Researcher: The target is a DUF2620 domain-containing protein from Lactobacillaceae.

Target sequence: MTRIVIGGQMGKDELRQSLEKLTAGKDVEISVKSDLDAAMAVKDNKADFYIGACETGAGGALAMATALLGSSKTLTVASPSKVLSEADIKEGIDNGKIAFGFTINTKDTILPILAKYLTK

Starting antibody Fv: VH: EVQLVQSGAEVKKPGASVKVSCKASGYTSTFEILHWVRQAPGQGLEWIGGIISTYGRAFYRRKFQGRVTMTADTSTSTVYMELSSLRSEDTAVYYCARSFIGEYLGRFYWGQGTLVTVSS VL: DVQVTQSPSSLSASVGDRVTITCRSSQSLSSSNHNNEISWYLHKPGKAPQLLIYEASTRASGVPDRFSGSGSGTDFTLTISSLQPEDFATYYCQQYHGASATFGQGTKVEIK

Predicted structure:
Amino acid sequence: MTRIVIGGQMGKDELRQSLEKLTAGKDVEISVKSDLDAAMAVKDNKADFYIGACETGAGGALAMATALLGSSKTLTVASPSKVLSEADIKEGIDNGKIAFGFTINTKDTILPILAKYLTK
Amino acid sequence: EVQLVQSGAEVKKPGASVKVSCKASGYTSTFEILHWVRQAPGQGLEWIGGIISTYGRAFYRRKFQGRVTMTADTSTSTVYMELSSLRSEDTAVYYCARSFIGEYLGRFYWGQGTLVTVSS
Amino acid sequence: DVQVTQSPSSLSASVGDRVTITCRSSQSLSSSNHNNEISWYLHKPGKAPQLLIYEASTRASGVPDRFSGSGSGTDFTLTISSLQPEDFATYYCQQYHGASATFGQGTKVEIK
């Protein structure tokens, strides 16, 4: 069972609903927590992956995850200046990234990619 | 810079426990880590562990696991470190230090230090 | 646990010498999206440790230009280009990956 926790600064209910639809029929557990509680859930091995969104800055979605899990485990998937390709996202996941942050306006592009690779 | 005020020097016998306090003056932050670092005579700096003071979750270096407990009292902006089963090699100056989530976590704001002497 | 090891443990040098101190971590501190999670501190007896370099190569405010940091991945270097009498101290590298903050064992720099 894949355990995904949603943190970040905004759009948590929308992210949950979208992610639940994208993972329908898969063995996936989705939870919503505060930014701090979400990062702690991953650190304590009570969740496998962290997903979070912010309004304008890449750092806001991942600040807690970076501090608690370490920069090597986090990936800024989309920011105002850059959106990673599907290949870059897959490479990050293959290289051990477990926390993913993006600007909320990219959710419809990013969530399908994350659902595809985090739940395989 | 932020000021941290530590409790006074302590003299203890082997086998006893010591509890050192560290009070943050000025303000309370929900995004800070309080660290404890010691320096024994003629030795280097040794990180003991840290605590997210507003969350109460501590992280200990493996060497100290089982002998150290860190706690926080948010109402007084005070963090405590208790070290048990003291030995003569635990004689050291114990520093608390503050880092902020969202800054570079390696930037410590140091307290004045607390000398703990363990002698028979 | 990420561990860092410094070399040398001590050195003697004259005023004006170039001094190089190395730090090696047990795992990579570099990431494609983040800076290196290494700092350098100077420590003199009776004083709090002083931050010199953070993120491997960025000089802290007020630190003289003779101090520089370099490196990435697992290997990092502090360089003092022209040693001054006030640079007699013990130097520590510090890793801060994830909520931990471990220090190297220190390098004592003595003036001949």

Modeller: All structures and binding effects here are computed predictions, with no experimental test behind them.

Researcher: Numbering runs sequentially along each chain, with H: and L: marking heavy and light chains and target residues unprefixed. What does H:Tyr55→Phe do in CDR-H2, where the tyrosine rests against Leu36?

Modeller: It is predicted to be deleterious. No reliable binding pose emerges. Phenylalanine keeps the ring, so the missing hydroxyl probably matters.

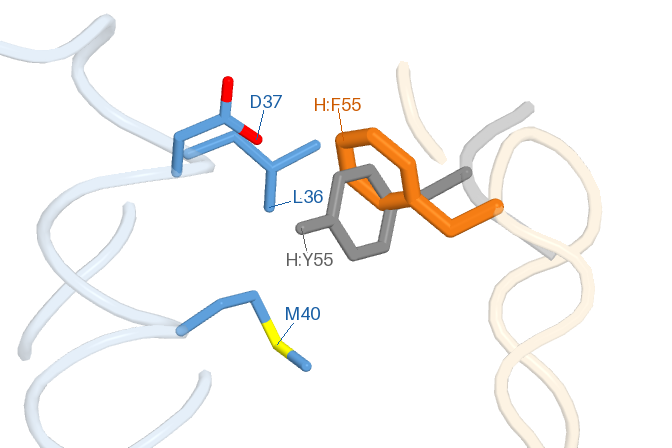
H:Tyr55→Phe beside Leu36, Asp37 and Met40, with the old side chain gray, the new one orange and target residues blue. Dashes in these pictures mark polar contacts in a single prediction; the description keeps to bonds found in a majority of the models.

Researcher: H:Arg57 touches Met40 and forms a salt bridge with Asp44, while H:Leu105 in CDR-H3 meets Ala67. What about H:Arg57→Phe/H:Leu105→Thr?

Modeller: A predicted loss. The mutant cannot be placed confidently. Losing the charge or the leucine's hydrophobic contact could be responsible.

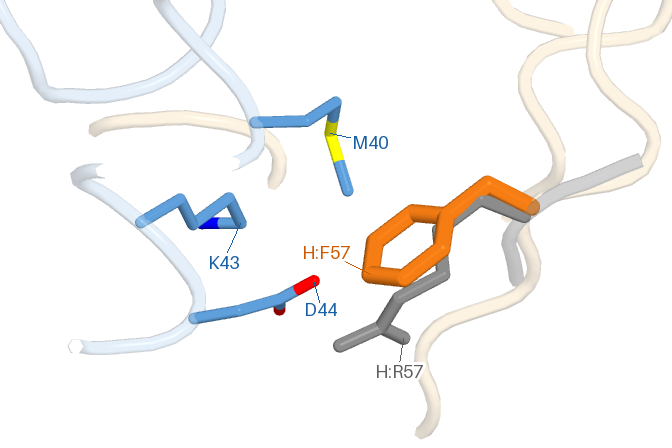
H:Arg57→Phe overlaid on the parent pose, near Met40, Lys43 and Asp44.

Researcher: H:Phe59 in CDR-H2 lies against Met40, Lys43 and Leu68, and L:Gly98 in CDR-L3 grazes Ala67 through Gly70. How does H:Phe59→Val/L:Gly98→Glu fare?

Modeller: The pair is predicted to be damaging, and its pose is uncertain. Valine may be too short, or glutamate may suit its nonpolar surroundings poorly.

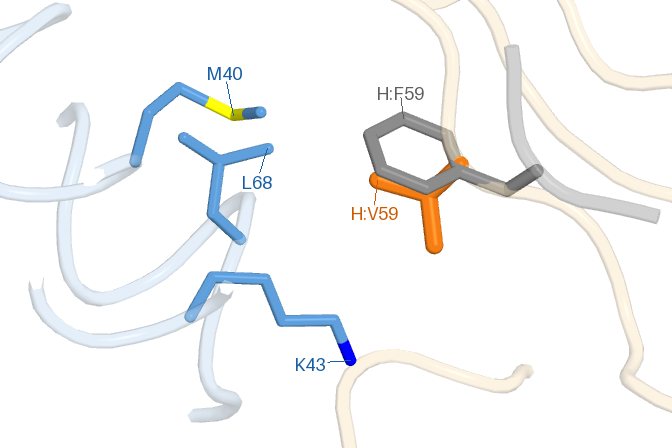
H:Phe59→Val with Met40, Lys43 and Leu68.

Researcher: And H:Phe59→Arg alone, facing those same three residues?

Modeller: That gives a predicted loss, without a dependable pose. A positive charge is plausibly unwelcome beside Lys43 and two hydrophobic side chains.

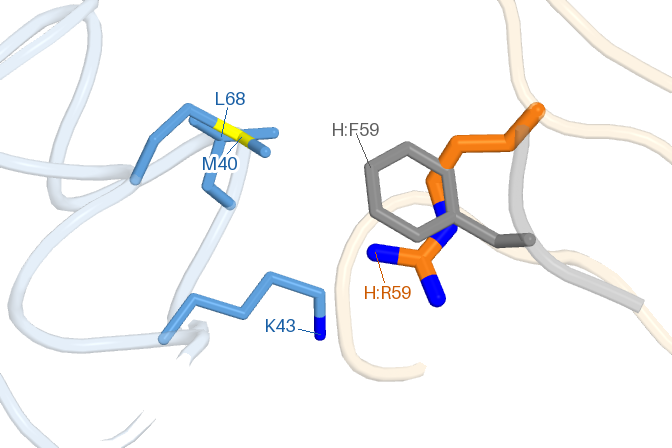
H:Phe59→Arg with Met40, Lys43 and Leu68.

Researcher: H:Arg57→Lys/H:Phe59→Tyr keeps a positive charge by Asp44 and a ring by Met40 and Leu68. What happens?

Modeller: It is predicted to be deleterious. The binding geometry is unresolved, so either lysine's different reach or the added hydroxyl could be at fault.

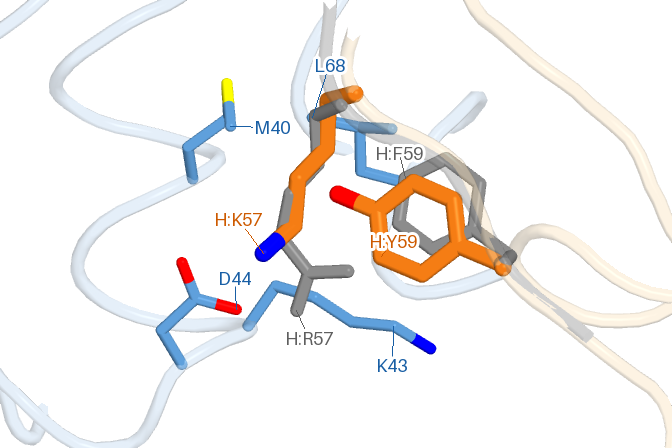
H:Arg57→Lys/H:Phe59→Tyr with Met40, Lys43, Asp44 and Leu68.

Researcher: What if H:Phe59→Asp replaces the ring touching Lys43 with an acid?

Modeller: Another predicted loss, with no trustworthy placement. Any attraction to Lys43 apparently fails to replace the ring's coverage of Met40 and Leu68.

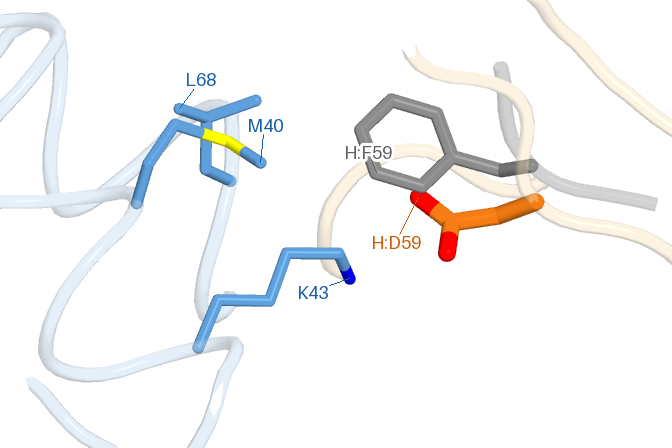
H:Phe59→Asp with Met40, Lys43 and Leu68.

Researcher: L:Asn36 in CDR-L1 has no consistent target contact, and L:Gly98 only skims Ala67 through Gly70. What of L:Asn36→Arg/L:Gly98→Thr?

Modeller: A large predicted gain, and this mutant becomes the parent sequence. L:Thr98 sits against Leu68 and Leu69, while L:Arg36 finds no steady partner. The pose shifts: H:Ile52 trades Leu68 for Leu36, H:Arg57 also reaches Leu36, and H:Phe59 loosens from Met40 and Lys43. Threonine may add surface and restrain the loop, though this mutant cannot separate the two mutations.

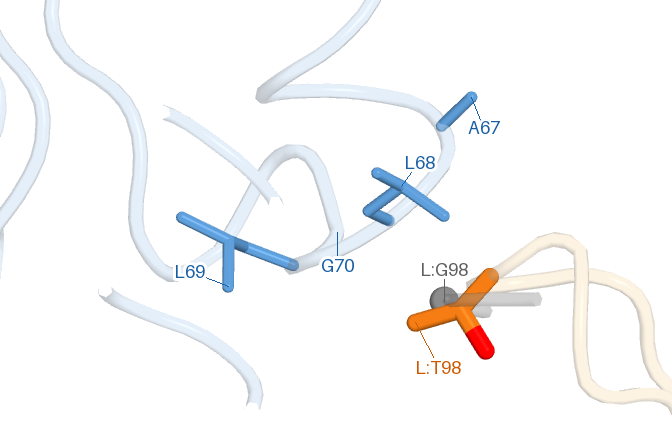
L:Gly98→Thr with Ala67, Leu68, Leu69 and Gly70.

Researcher: H:Phe31 in CDR-H1 contacts Met64, and H:Ile101 in CDR-H3 covers Ala63, Met64 and Ala67. How about H:Phe31→Met/H:Ile101→Phe?

Modeller: This is predicted to be damaging. The methionine only brushes Ala63. The new ring keeps Met64 and Ala67 but loses Ala63, although H:Leu105 gains contact with Ala67. Both replacements are hydrophobic, suggesting that shape matters along this helix.

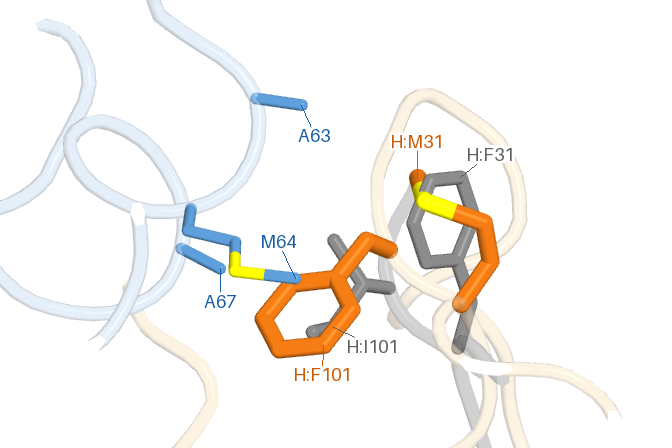
H:Phe31→Met/H:Ile101→Phe with Ala63, Met64 and Ala67.

Researcher: H:Arg57 now touches Leu36 and pairs with Asp37. L:His97 in CDR-L3 contacts Gly70 and hydrogen-bonds to Ser72. What does H:Arg57→Tyr/L:His97→Glu do?

Modeller: It brings a large predicted loss and leaves no credible pose. Removing the salt bridge is one possible cause, but the glutamate could also contribute.

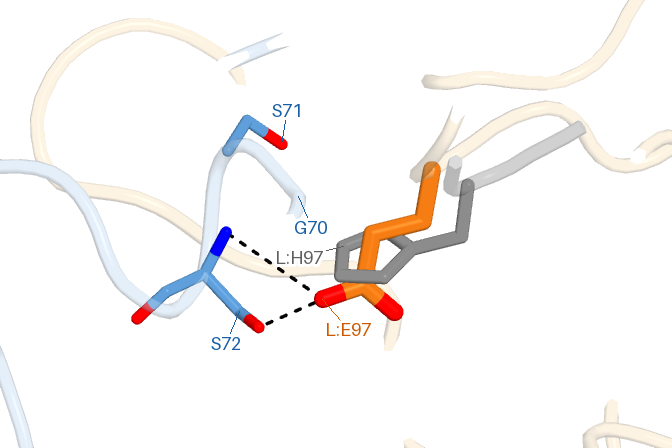
L:His97→Glu with Gly70, Ser71 and Ser72.

Researcher: H:Phe59 now only grazes Met40, Lys43 and Leu68. What about H:Phe59→Asn?

Modeller: It is predicted to be strongly deleterious. Asparagine just reaches Lys43, and the pose moves. H:Ile52 and H:Arg57 leave Leu36, and the arginine switches from Asp37 to Asp44, while H:Leu105 gains Ala67 and L:Asn33 gains Thr76. Even a lightly touching ring may help orient CDR-H2.

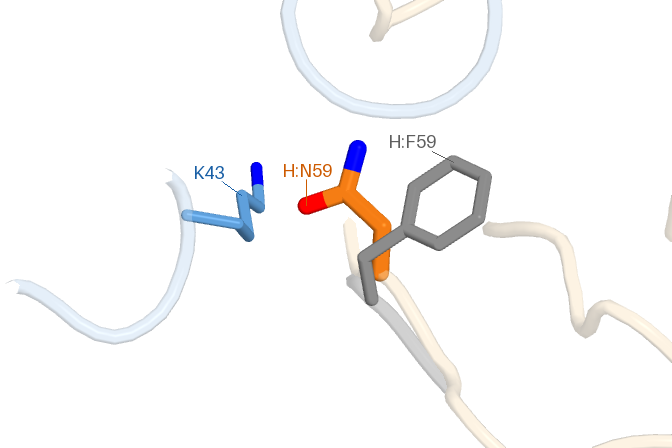
H:Phe59→Asn near Lys43, with the parent overlaid on the mutant pose.

Researcher: L:Ala99 in CDR-L3 makes a backbone-to-backbone hydrogen bond with Ala67. How does L:Ala99→Leu fare?

Modeller: It is predicted to be beneficial and joins the parent sequence. Leucine keeps that bond and nestles against Ala67 and Leu68, probably burying more nonpolar surface. Elsewhere, H:Tyr55 gains a hydrogen bond to Asp35, H:Phe59 regains Met40, H:Ile52 moves from Leu36 to Met64, and H:Arg57 loses its Asp37 salt bridge.

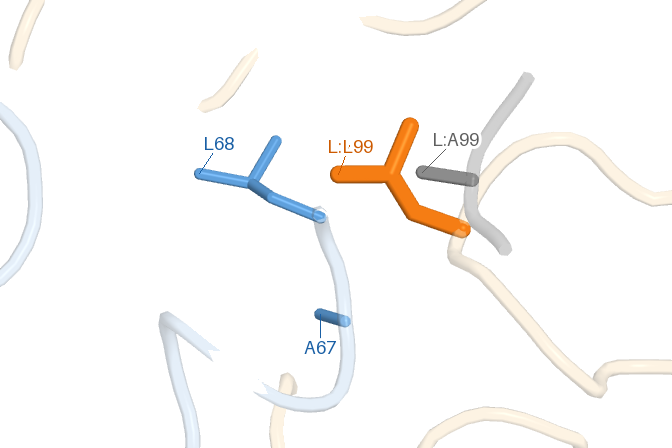
L:Ala99→Leu with Ala67 and Leu68.

Researcher: H:Arg57 now lies on Leu36 and Met40, and L:His97 spans Gly70 through Ser72, hydrogen-bonding to Ser72. What about H:Arg57→Lys/L:His97→Glu?

Modeller: The pair is predicted to be neutral, so the parent sequence stays. Lysine keeps only Met40. Glutamate touches Gly70 and hydrogen-bonds to the backbone of Ser71 and Ser72 and to the Ser72 side chain. Those bonds may offset the reduced packing.

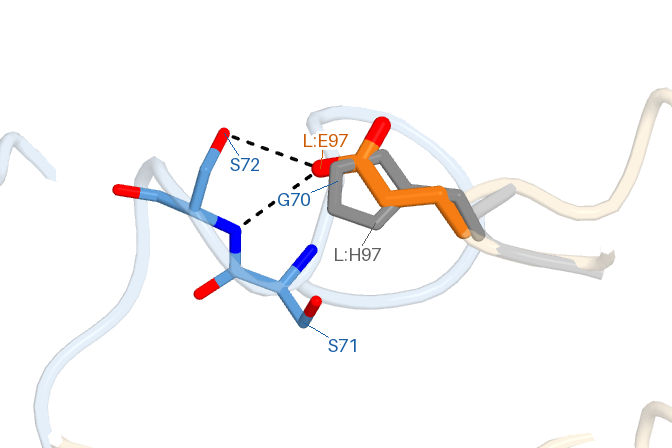
L:His97→Glu with Gly70, Ser71 and Ser72.

Researcher: L:Thr98 now makes only glancing contact with Ala67 through Gly70. What does the reversion L:Thr98→Gly do?

Modeller: The predicted loss is large, and the pose becomes unreliable. L:Arg36 is still present, so this isolates a contribution from threonine. Glycine's flexibility may unsettle the loop carrying L:His97 and L:Leu99.

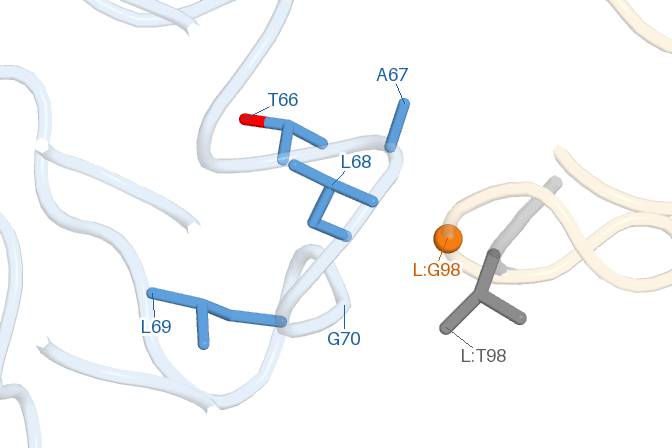
L:Thr98→Gly overlaid on the parent pose, beside Thr66 through Gly70.

Researcher: H:Tyr104 in CDR-H3 has no persistent target contact. And H:Tyr104→Gly?

Modeller: It is predicted to be damaging. Glycine has no steady contact either, and H:Tyr55 gains Met64, so the contacts do not explain the result. The tyrosine might support the loop's shape.

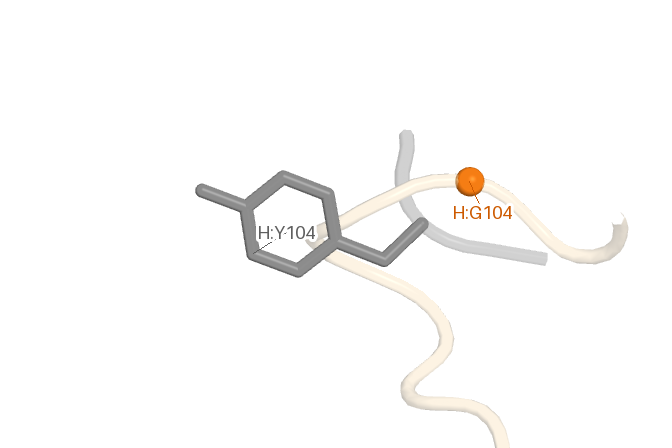
H:Tyr104→Gly, with the parent overlaid on the mutant pose and no target residue close enough to draw.

Researcher: L:Tyr96 in CDR-L3 also lacks a steady target partner. What about L:Tyr96→Phe?

Modeller: A large predicted loss, with no convincing pose. Target contacts offer no explanation, but the hydroxyl may help organize the antibody itself.

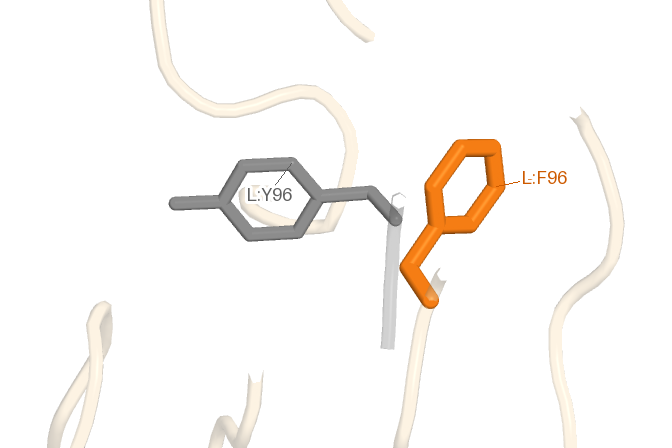
L:Tyr96→Phe, with no target residue close enough to draw.

Researcher: And L:Thr98→Ile, where threonine lightly brushes Ala67 through Gly70?

Modeller: That is predicted to be strongly damaging, and the mutant has no well-defined placement. Isoleucine is also beta-branched, so loop stiffness alone seems insufficient. Threonine's smaller size or its hydroxyl probably matters.

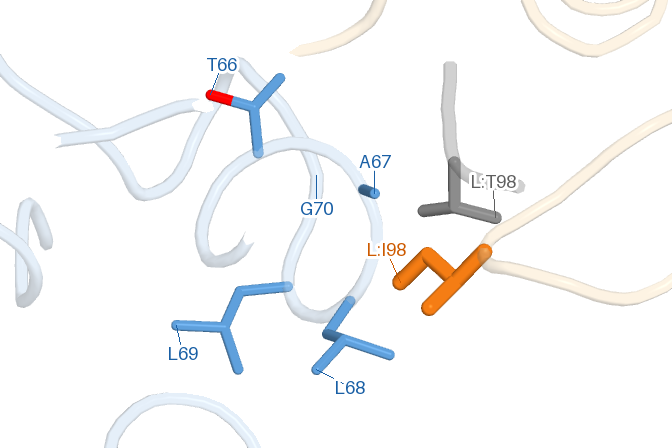
L:Thr98→Ile beside Thr66 through Gly70.

Researcher: Which design comes out best overall?

Modeller: The one carrying L:Asn36→Arg/L:Gly98→Thr/L:Ala99→Leu. It shows a large predicted gain over the start, with moderate confidence in its modelled interface.

Final sequence: VH: EVQLVQSGAEVKKPGASVKVSCKASGYTSTFEILHWVRQAPGQGLEWIGGIISTYGRAFYRRKFQGRVTMTADTSTSTVYMELSSLRSEDTAVYYCARSFIGEYLGRFYWGQGTLVTVSS VL: DVQVTQSPSSLSASVGDRVTITCRSSQSLSSSNHNREISWYLHKPGKAPQLLIYEASTRASGVPDRFSGSGSGTDFTLTISSLQPEDFATYYCQQYHTLSATFGQGTKVEIK

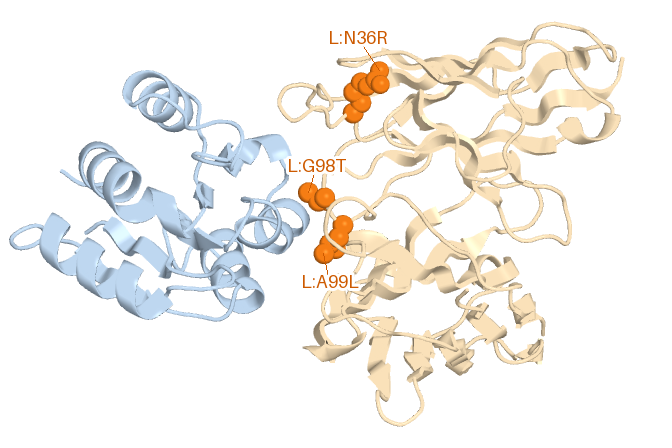
The final complex, with the target pale blue, the binder pale orange and side chains that differ from the start as orange spheres.

Researcher: What does this target want from a binder?

Modeller: The predictions favor well-fitted hydrophobic side chains on its helices, with hydrogen bonds alongside. In CDR-L3, that means L:Leu99 covering Ala67 and Leu68 while keeping its backbone bond, next to threonine at L:98. Ser71 and Ser72 take polar partners, L:Glu37 and L:His97. Glutamate at L:97 is predicted to be tolerated together with H:Lys57, and the separate value of L:Arg36 is unknown.

In the heavy chain, H:Phe31, H:Ile52, H:Ile101 and H:Leu105 cover the patch formed by Ala63, Met64 and Ala67. The models favor tyrosine at H:55 by Asp35 and Leu36, a long, positively charged side chain at H:57 over Met40, and phenylalanine at H:59 against Met40 and Leu68.

They disfavor charged or small polar residues at H:59, glycine or isoleucine at L:98 and, on evidence from paired mutations only, aromatics at H:57. They also favor keeping L:Tyr96 and H:Tyr104, even though neither steadily touches the target.